# Mutations in a minibinder against an HK97 gp10 family phage protein

The target was an HK97 gp10 family phage protein from Actinomycetota.

Target sequence: MSNERSQREQDARRRLDMVAAAARNESAAAQVLVDEFVAEAKRRGLRPEPLQAVLLNGTRVKSDQEGWYLNSRRTLAIAPDGRFFQLLATGSFLTRFTGVRLHPSPPPIEVGRGGRDGETGDLKDFLARTLDEYSRRQA

Starting binder sequence: DDDDDDDDDEDMDAILQRILQNGTPDDQIEFAHALSPKQKRQVRRLHRKYGPNNALRRFLQILIDLFQ

The predicted pose of the binder on its target:
Amino acid sequence: MSNERSQREQDARRRLDMVAAAARNESAAAQVLVDEFVAEAKRRGLRPEPLQAVLLNGTRVKSDQEGWYLNSRRTLAIAPDGRFFQLLATGSFLTRFTGVRLHPSPPPIEVGRGGRDGETGDLKDFLARTLDEYSRRQA
Amino acid sequence: DDDDDDDDDEDMDAILQRILQNGTPDDQIEFAHALSPKQKRQVRRLHRKYGPNNALRRFLQILIDLFQ
């Protein structure tokens, strides 16, 4: 009775394996951009700042991480060691799949697509803007 | 459409990125089946915002195919 559902799910499993490989390749390319950003931020003497996680209710919670925020909503950041952070905590929504802790994650090559207009784009552009903004603030 | 807040889509985007990065294919299929109608609309909306070769967009297309 569920032959077609089972067949669709088997097909999906094969496609999901292929997507995982593509995601790794994209993240590797994005990591190169992140590493270049970190090197340039250090060369400019840009001081990292304490990072805060953002809970689903909007509350900010201190962390033991430092870094540079990439966007005005302060939900994305890079640590001086090259780790990329998604700072939005997903709370209990689908907890079995996402967990309740914030973890560093592989960086995406396109960022902010769920965000407001003007807060989306290629990672490269966000990184360049971030360097300039921190340079101005810490000059 | 609905008067959905862009912040809700950013939350869903973060969840989808985490599932792509950390989920097994079986977890991802189970996740797809657990989505509400509102969340399925968010998935479709986010799918249109990513470039055609982007891995997340390909992932979202697979989820969308499972909705049917």

All structures and binding effects were computed rather than measured, and they may be mistaken.

(1) The first mutant carried Q21H and A55P. Binder Q21 had rested on target P106, while A55, in helix 4, lay against target A22 and A23 and hydrogen-bonded to E26 through its backbone. Predicted affinity stood level with that of the starting design, which remained the reference. H21 added contact with target A23, and P55 exchanged the hydrogen bond for packing against E26, so gains and losses may have balanced.

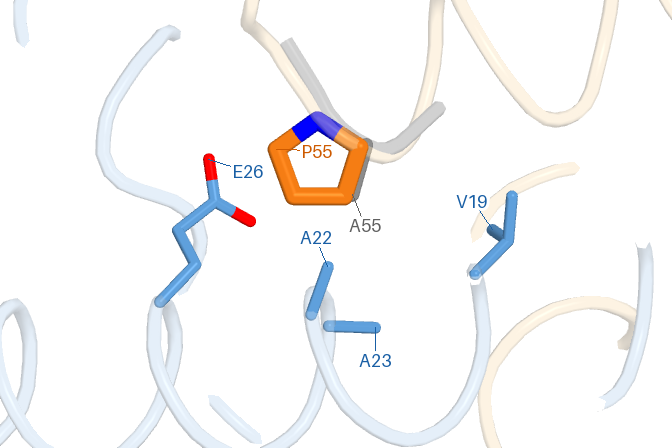
A55P with target V19, A22, A23 and E26; in the close-ups, old side chains are gray, new ones orange and target residues blue. These views use one predicted model apiece and draw its polar contacts as dashes; the text follows the consensus of the predictions, so the two can differ.

(2) D9L and I62V altered a helix 1 residue beside target G114 and a helix 4 residue seated on target A12, R15 and L16. Scoring the pair suggested essentially unchanged binding, and neither was retained. Both new residues kept these partners. Valine, also branched and hydrophobic, apparently covered enough of the same patch.

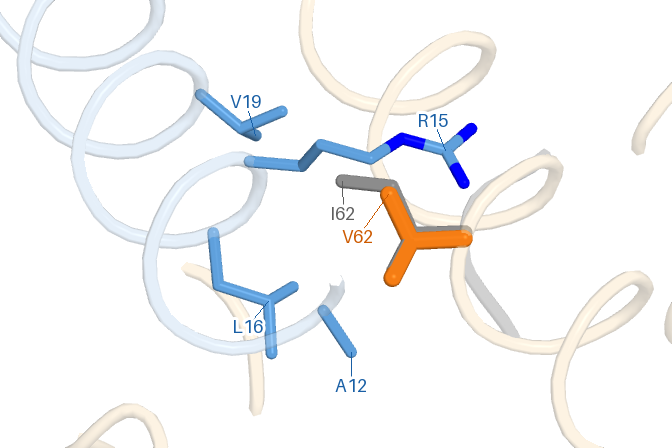
I62V with target A12, R15, L16 and V19.

(3) Q39F replaced a helix 3 residue that only grazed target F93, and I62W placed an indole at the site facing target A12, R15 and L16. The predicted effect was a large reduction in binding, and the mutant was discarded. It could not be placed on the target with confidence. Tryptophan may have been too bulky for this site, although Q39F could have contributed.

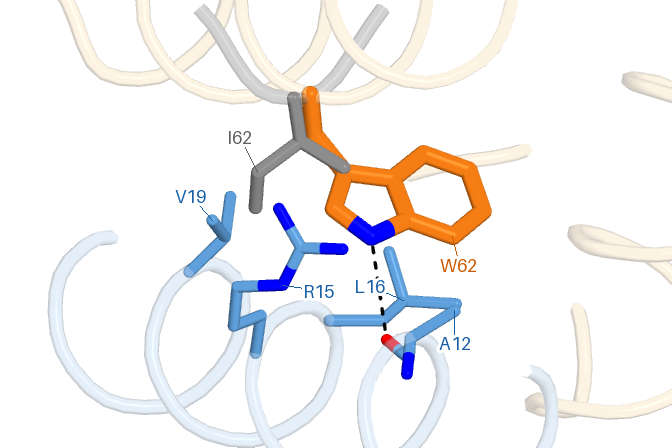
I62W with target A12, R15, L16 and V19.

(4) Q17K and D27S changed a helix 1 glutamine that brushed target P108 and a helix 2 aspartate lying against target F97. Predicted affinity fell below that of the reference, which was kept. K17 scarcely reached target R113, S27 found no consistent partner, and binder E10 lost its backbone hydrogen bond to target G114. The lysine may have offered nothing to offset the lost F97 contact.

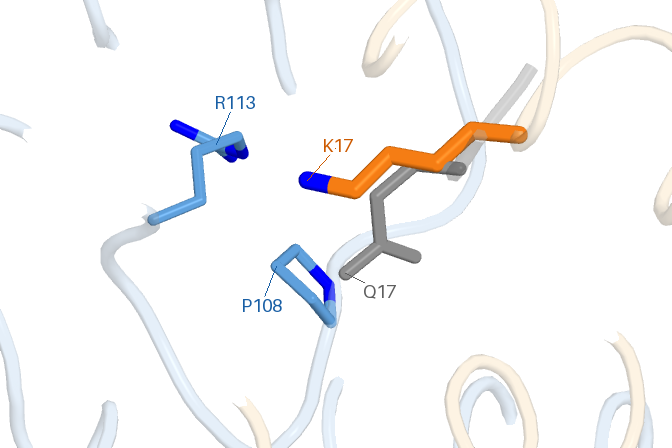
Q17K with target P108 and R113.

(5) Q17R and Q21H were combined at the helix 1 positions near target P108 and P106, respectively. Scoring suggested better binding, and this mutant became the reference. R17 hydrogen-bonded to the backbone of target E110, and H21 touched both A23 and P106, although binder E10 again lost its bond to target G114. Arginine's long reach and multiple hydrogen-bond donors plausibly suited the exposed backbone, but neither mutation was tested alone.

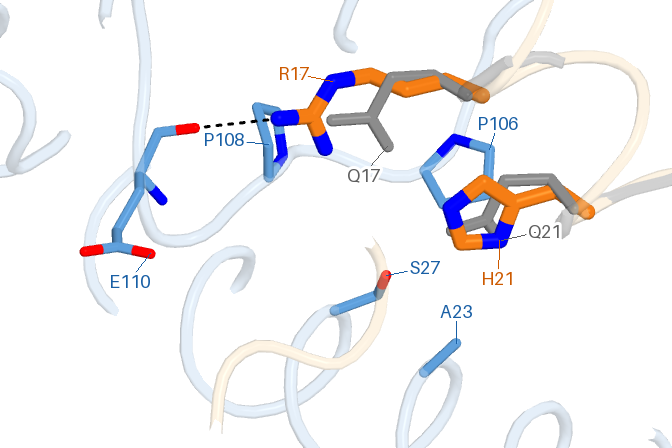
Q21H and Q17R with target A23, S27, P106, P108 and E110.

(6) A55Y enlarged the alanine adjoining target A22, A23 and E26, while Q68M changed the C-terminal residue, in marginal contact with target R8. The modelled effect was to reduce binding greatly, and both were rejected. Y55 packed against the same three residues and M68 stayed peripheral, but binder R17 lost its bond to target E110, and binder L20 and H21 left target A23. The ring may have pushed helix 1 away where a compact residue had fitted.

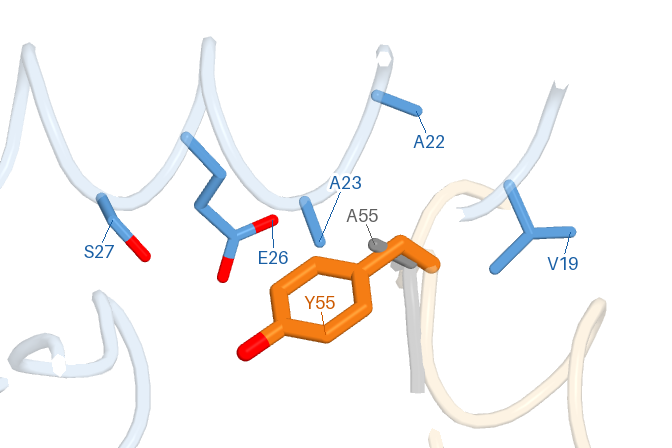
A55Y with target V19, A22, A23, E26 and S27.

(7) R17W and F59Q replaced the arginine bonded to the target E110 backbone and the helix 4 phenylalanine resting on target L16. Predicted affinity stood far below that of the reference, so neither was kept. No reliable binding arrangement emerged. Either the loss of arginine's hydrogen bond or a polar group at a hydrophobic contact could have been responsible.

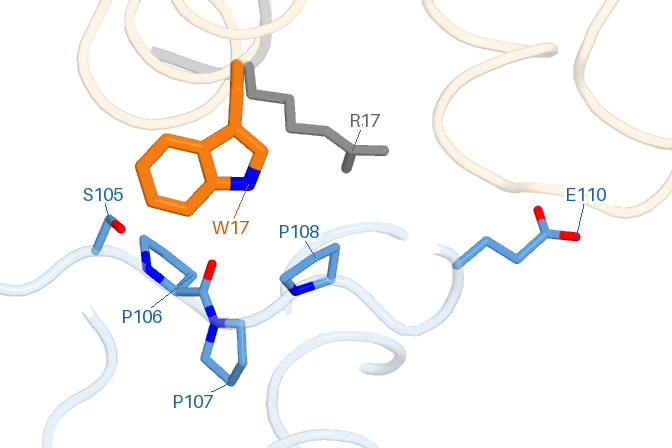
R17W, laid onto the earlier design's pose, with target S105, P106, P107, P108 and E110.

(8) A14G removed a helix 1 methyl group touching target Q86 and L88, and L66H changed a helix 4 leucine lying on target A12. Scoring suggested poorer binding, and the reference stood. G14 barely reached Q86, whereas H66 still met A12 and binder E10 gained a hydrogen bond to target N71. Glycine probably cost packing and helix stability, and histidine may have suited a nonpolar neighbour less well.

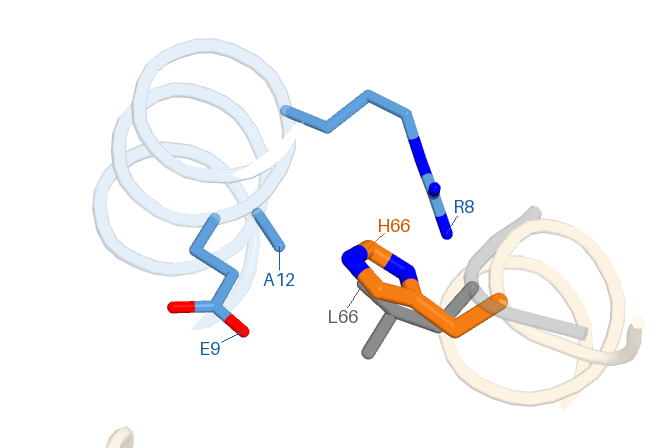
L66H with target R8, E9 and A12.

(9) I15L altered a helix 1 residue with no consistent target contact, and P25E replaced the helix 2 proline against target R13 and L16. In the model, the pair left binding much as it was, and it was not adopted. L15 grazed target T90. E25 preserved proline's contacts but approached the like charge of target D17, which may have cancelled any attraction to R13.

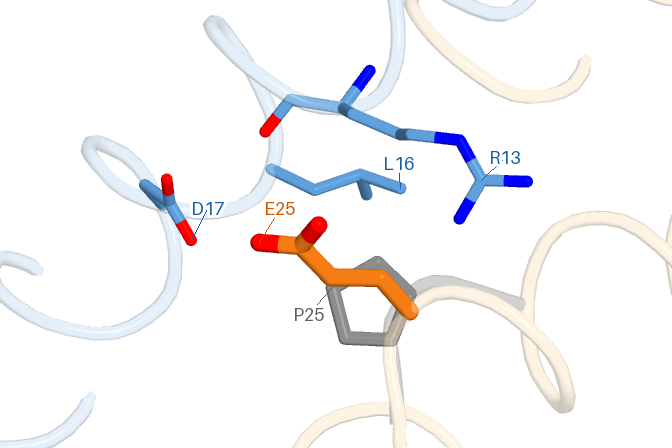
P25E with target R13, L16 and D17.

(10) H33Y changed a helix 2 histidine hydrogen-bonded to target E9, and G51S a loop glycine that barely met target E110. Predicted affinity rose above that of the reference, and this mutant took its place. Y33 kept the hydrogen bond and also packed on target R5 and E9, while S51 bonded to E110 through both backbone and side chain. Binder H21 lost contact with target A23. Each hydroxyl appeared well matched to a glutamate, though their contributions could not be separated.

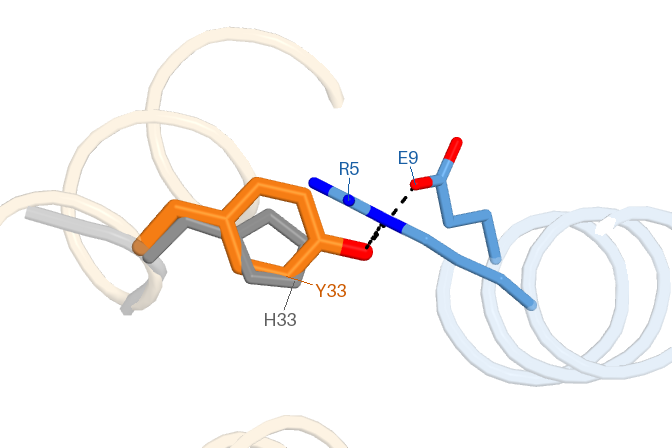
H33Y with target R5 and E9.

(11) D6H replaced an aspartate that paired with target R113 and touched G115, but lay near the like-charged D117. K49R changed a helix 3 lysine resting on target R113. Scoring suggested little change in binding, and neither was carried forward. H6 packed on target G115 and R116, and H6 and R49 bonded to the backbones of R116 and R113, respectively. These bonds and the relieved repulsion may simply have compensated for the lost salt bridge.

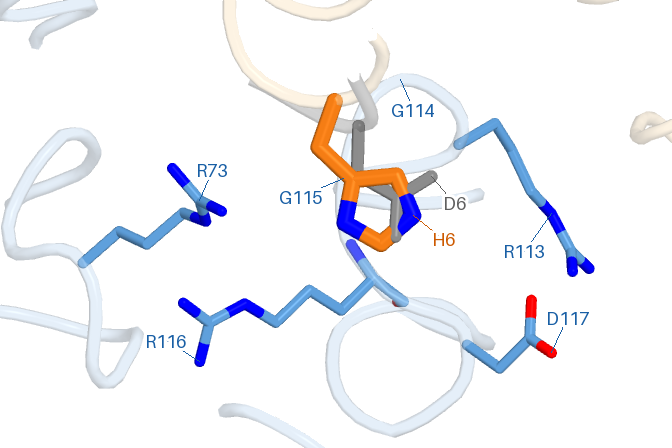
D6H with target R73, R113, G114, G115, R116 and D117.

(12) D11E lengthened a binder aspartate that touched target L56 and L88 and paired with R73. I29M altered the helix 2 residue spanning target E9, A12, R13 and L16. The computed effect was to leave binding about as it was, and the reference was retained. E11 kept only L56, and M29 only E9 and R13. New contacts elsewhere, including a hydrogen bond from binder N54 to target E110, may have offset these losses.

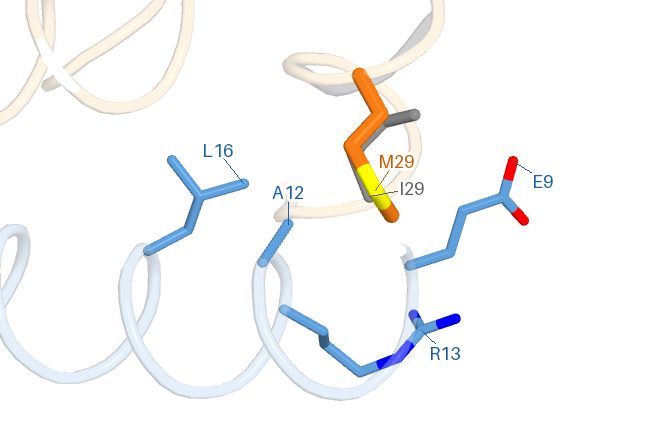
I29M with target E9, A12, R13 and L16.

(13) D7A removed a carboxylate salt-bridged to target R73, and N54S shortened a loop residue lying against target E110. Predicted affinity stood below that of the reference, and both were dropped. A7 made no lasting contact, S54 only skimmed target E26 and E110, and binder D11 also lost its salt bridge to R73. Weaker charge pairing at this arginine was a plausible cause, alongside the reduced loop packing.

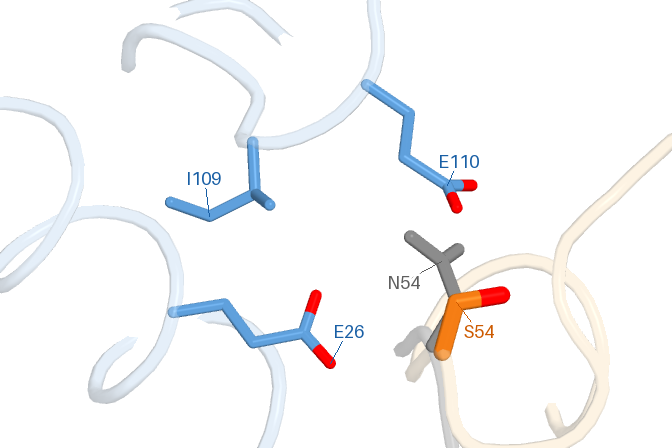
N54S with target E26, I109 and E110.

(14) D13S changed a helix 1 residue barely touching target G112, and D65Y replaced the helix 4 partner in a salt bridge with target R15. Scoring suggested similar binding, so the reference stayed. S13 had no regular partner, while Y65 packed on target R8 and hydrogen-bonded to target D11, perhaps making up for the salt bridge. Binder R17 shifted its hydrogen bond from the backbone of target E110 to that of P106.

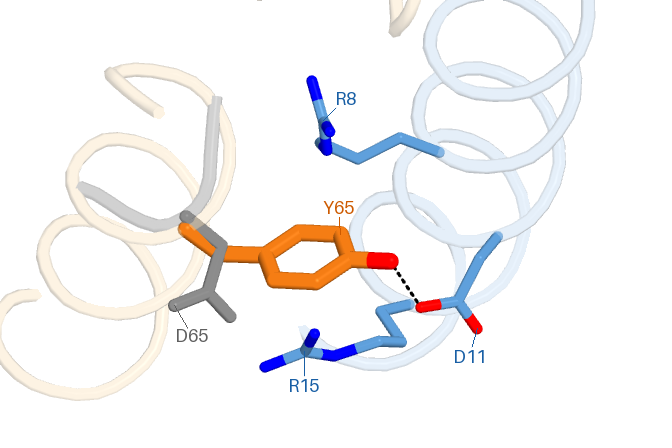
D65Y with target R8, D11 and R15.

(15) R18P altered a helix 1 arginine in slight contact with target L88 and T90. Y50G removed a loop tyrosine that packed on target E110 and G112 and bonded to the G112 backbone. Together they were predicted to reduce binding and were rejected. P18 had no stable contact, G50 hardly touched the target, and binder D7 switched its salt bridge from target R73 to R116. Loss of the ring and distortion of the helix by proline were both credible explanations.

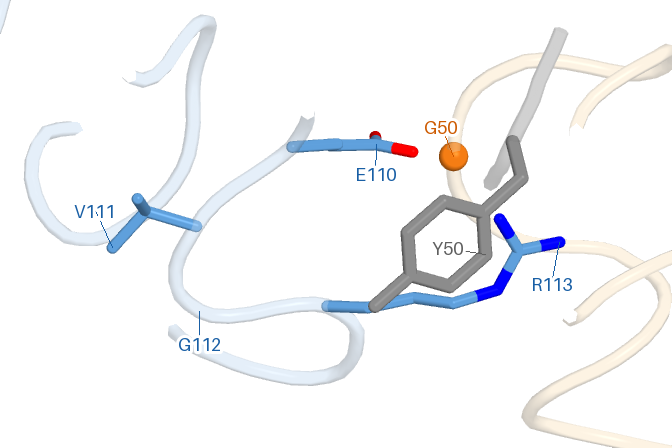
Y50G with target E110, V111, G112 and R113.

(16) Y50W enlarged that same tyrosine beside target E110 and G112, and I62V shortened the isoleucine, which in this reference touched target A12, R15, L16 and V19. Predicted affinity stood level with that of the reference, which was kept. W50 lost the hydrogen bond but extended its packing to target V111 and T120, while V62 gave up only V19. Broader aromatic contact may have made up the difference.

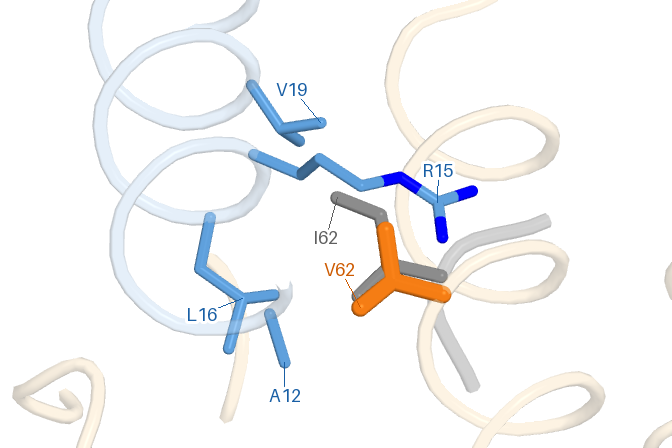
I62V with target A12, R15, L16 and V19.

The best design overall was mutant 10, which carried Q17R, Q21H, H33Y and G51S and was predicted to bind far better than the starting design, with a confidently modelled interface.

Final binder sequence: DDDDDDDDDEDMDAILRRILHNGTPDDQIEFAYALSPKQKRQVRRLHRKYSPNNALRRFLQILIDLFQ

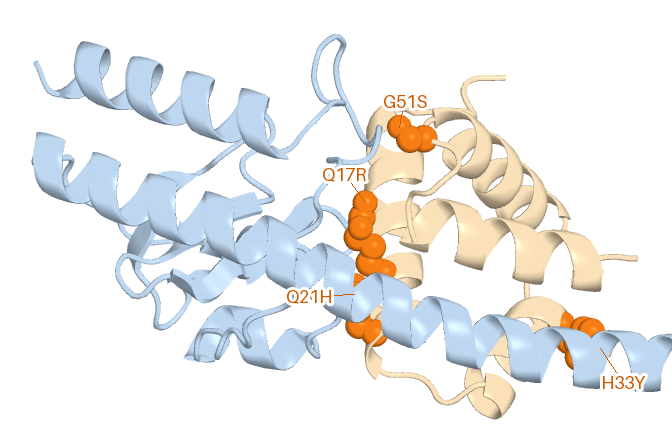
The whole final complex, with the target pale blue, the binder pale orange and side chains that differ from the start as orange spheres.

Because mutations came in pairs, preferences at individual positions remained inferences. Against the target helix bearing A12, L16 and V19, the predictions favored nonpolar packing from binder P25, I29, F59, I62 and L66, with valine tolerated at 62 and a compact residue at 55 beside target A22 and A23. Binder Y33 supplied a ring and a hydrogen bond at target R5 and E9. Along the target loop from P106 to G112, the predictions favored binder R17 and S51 as hydrogen-bond donors, H21 against P106, and an aromatic residue at 50. Acidic binder residues at 7, 10 and 11 complemented target R73, whereas the salt bridges from binder positions 6 and 65 appeared replaceable. The changes to avoid, on this computed evidence, were bulky rings at binder positions 17, 55 and 62, polar replacements at 59 and 66, glycine at 14 or 50, proline at 18, and shortened side chains at 7 and 54.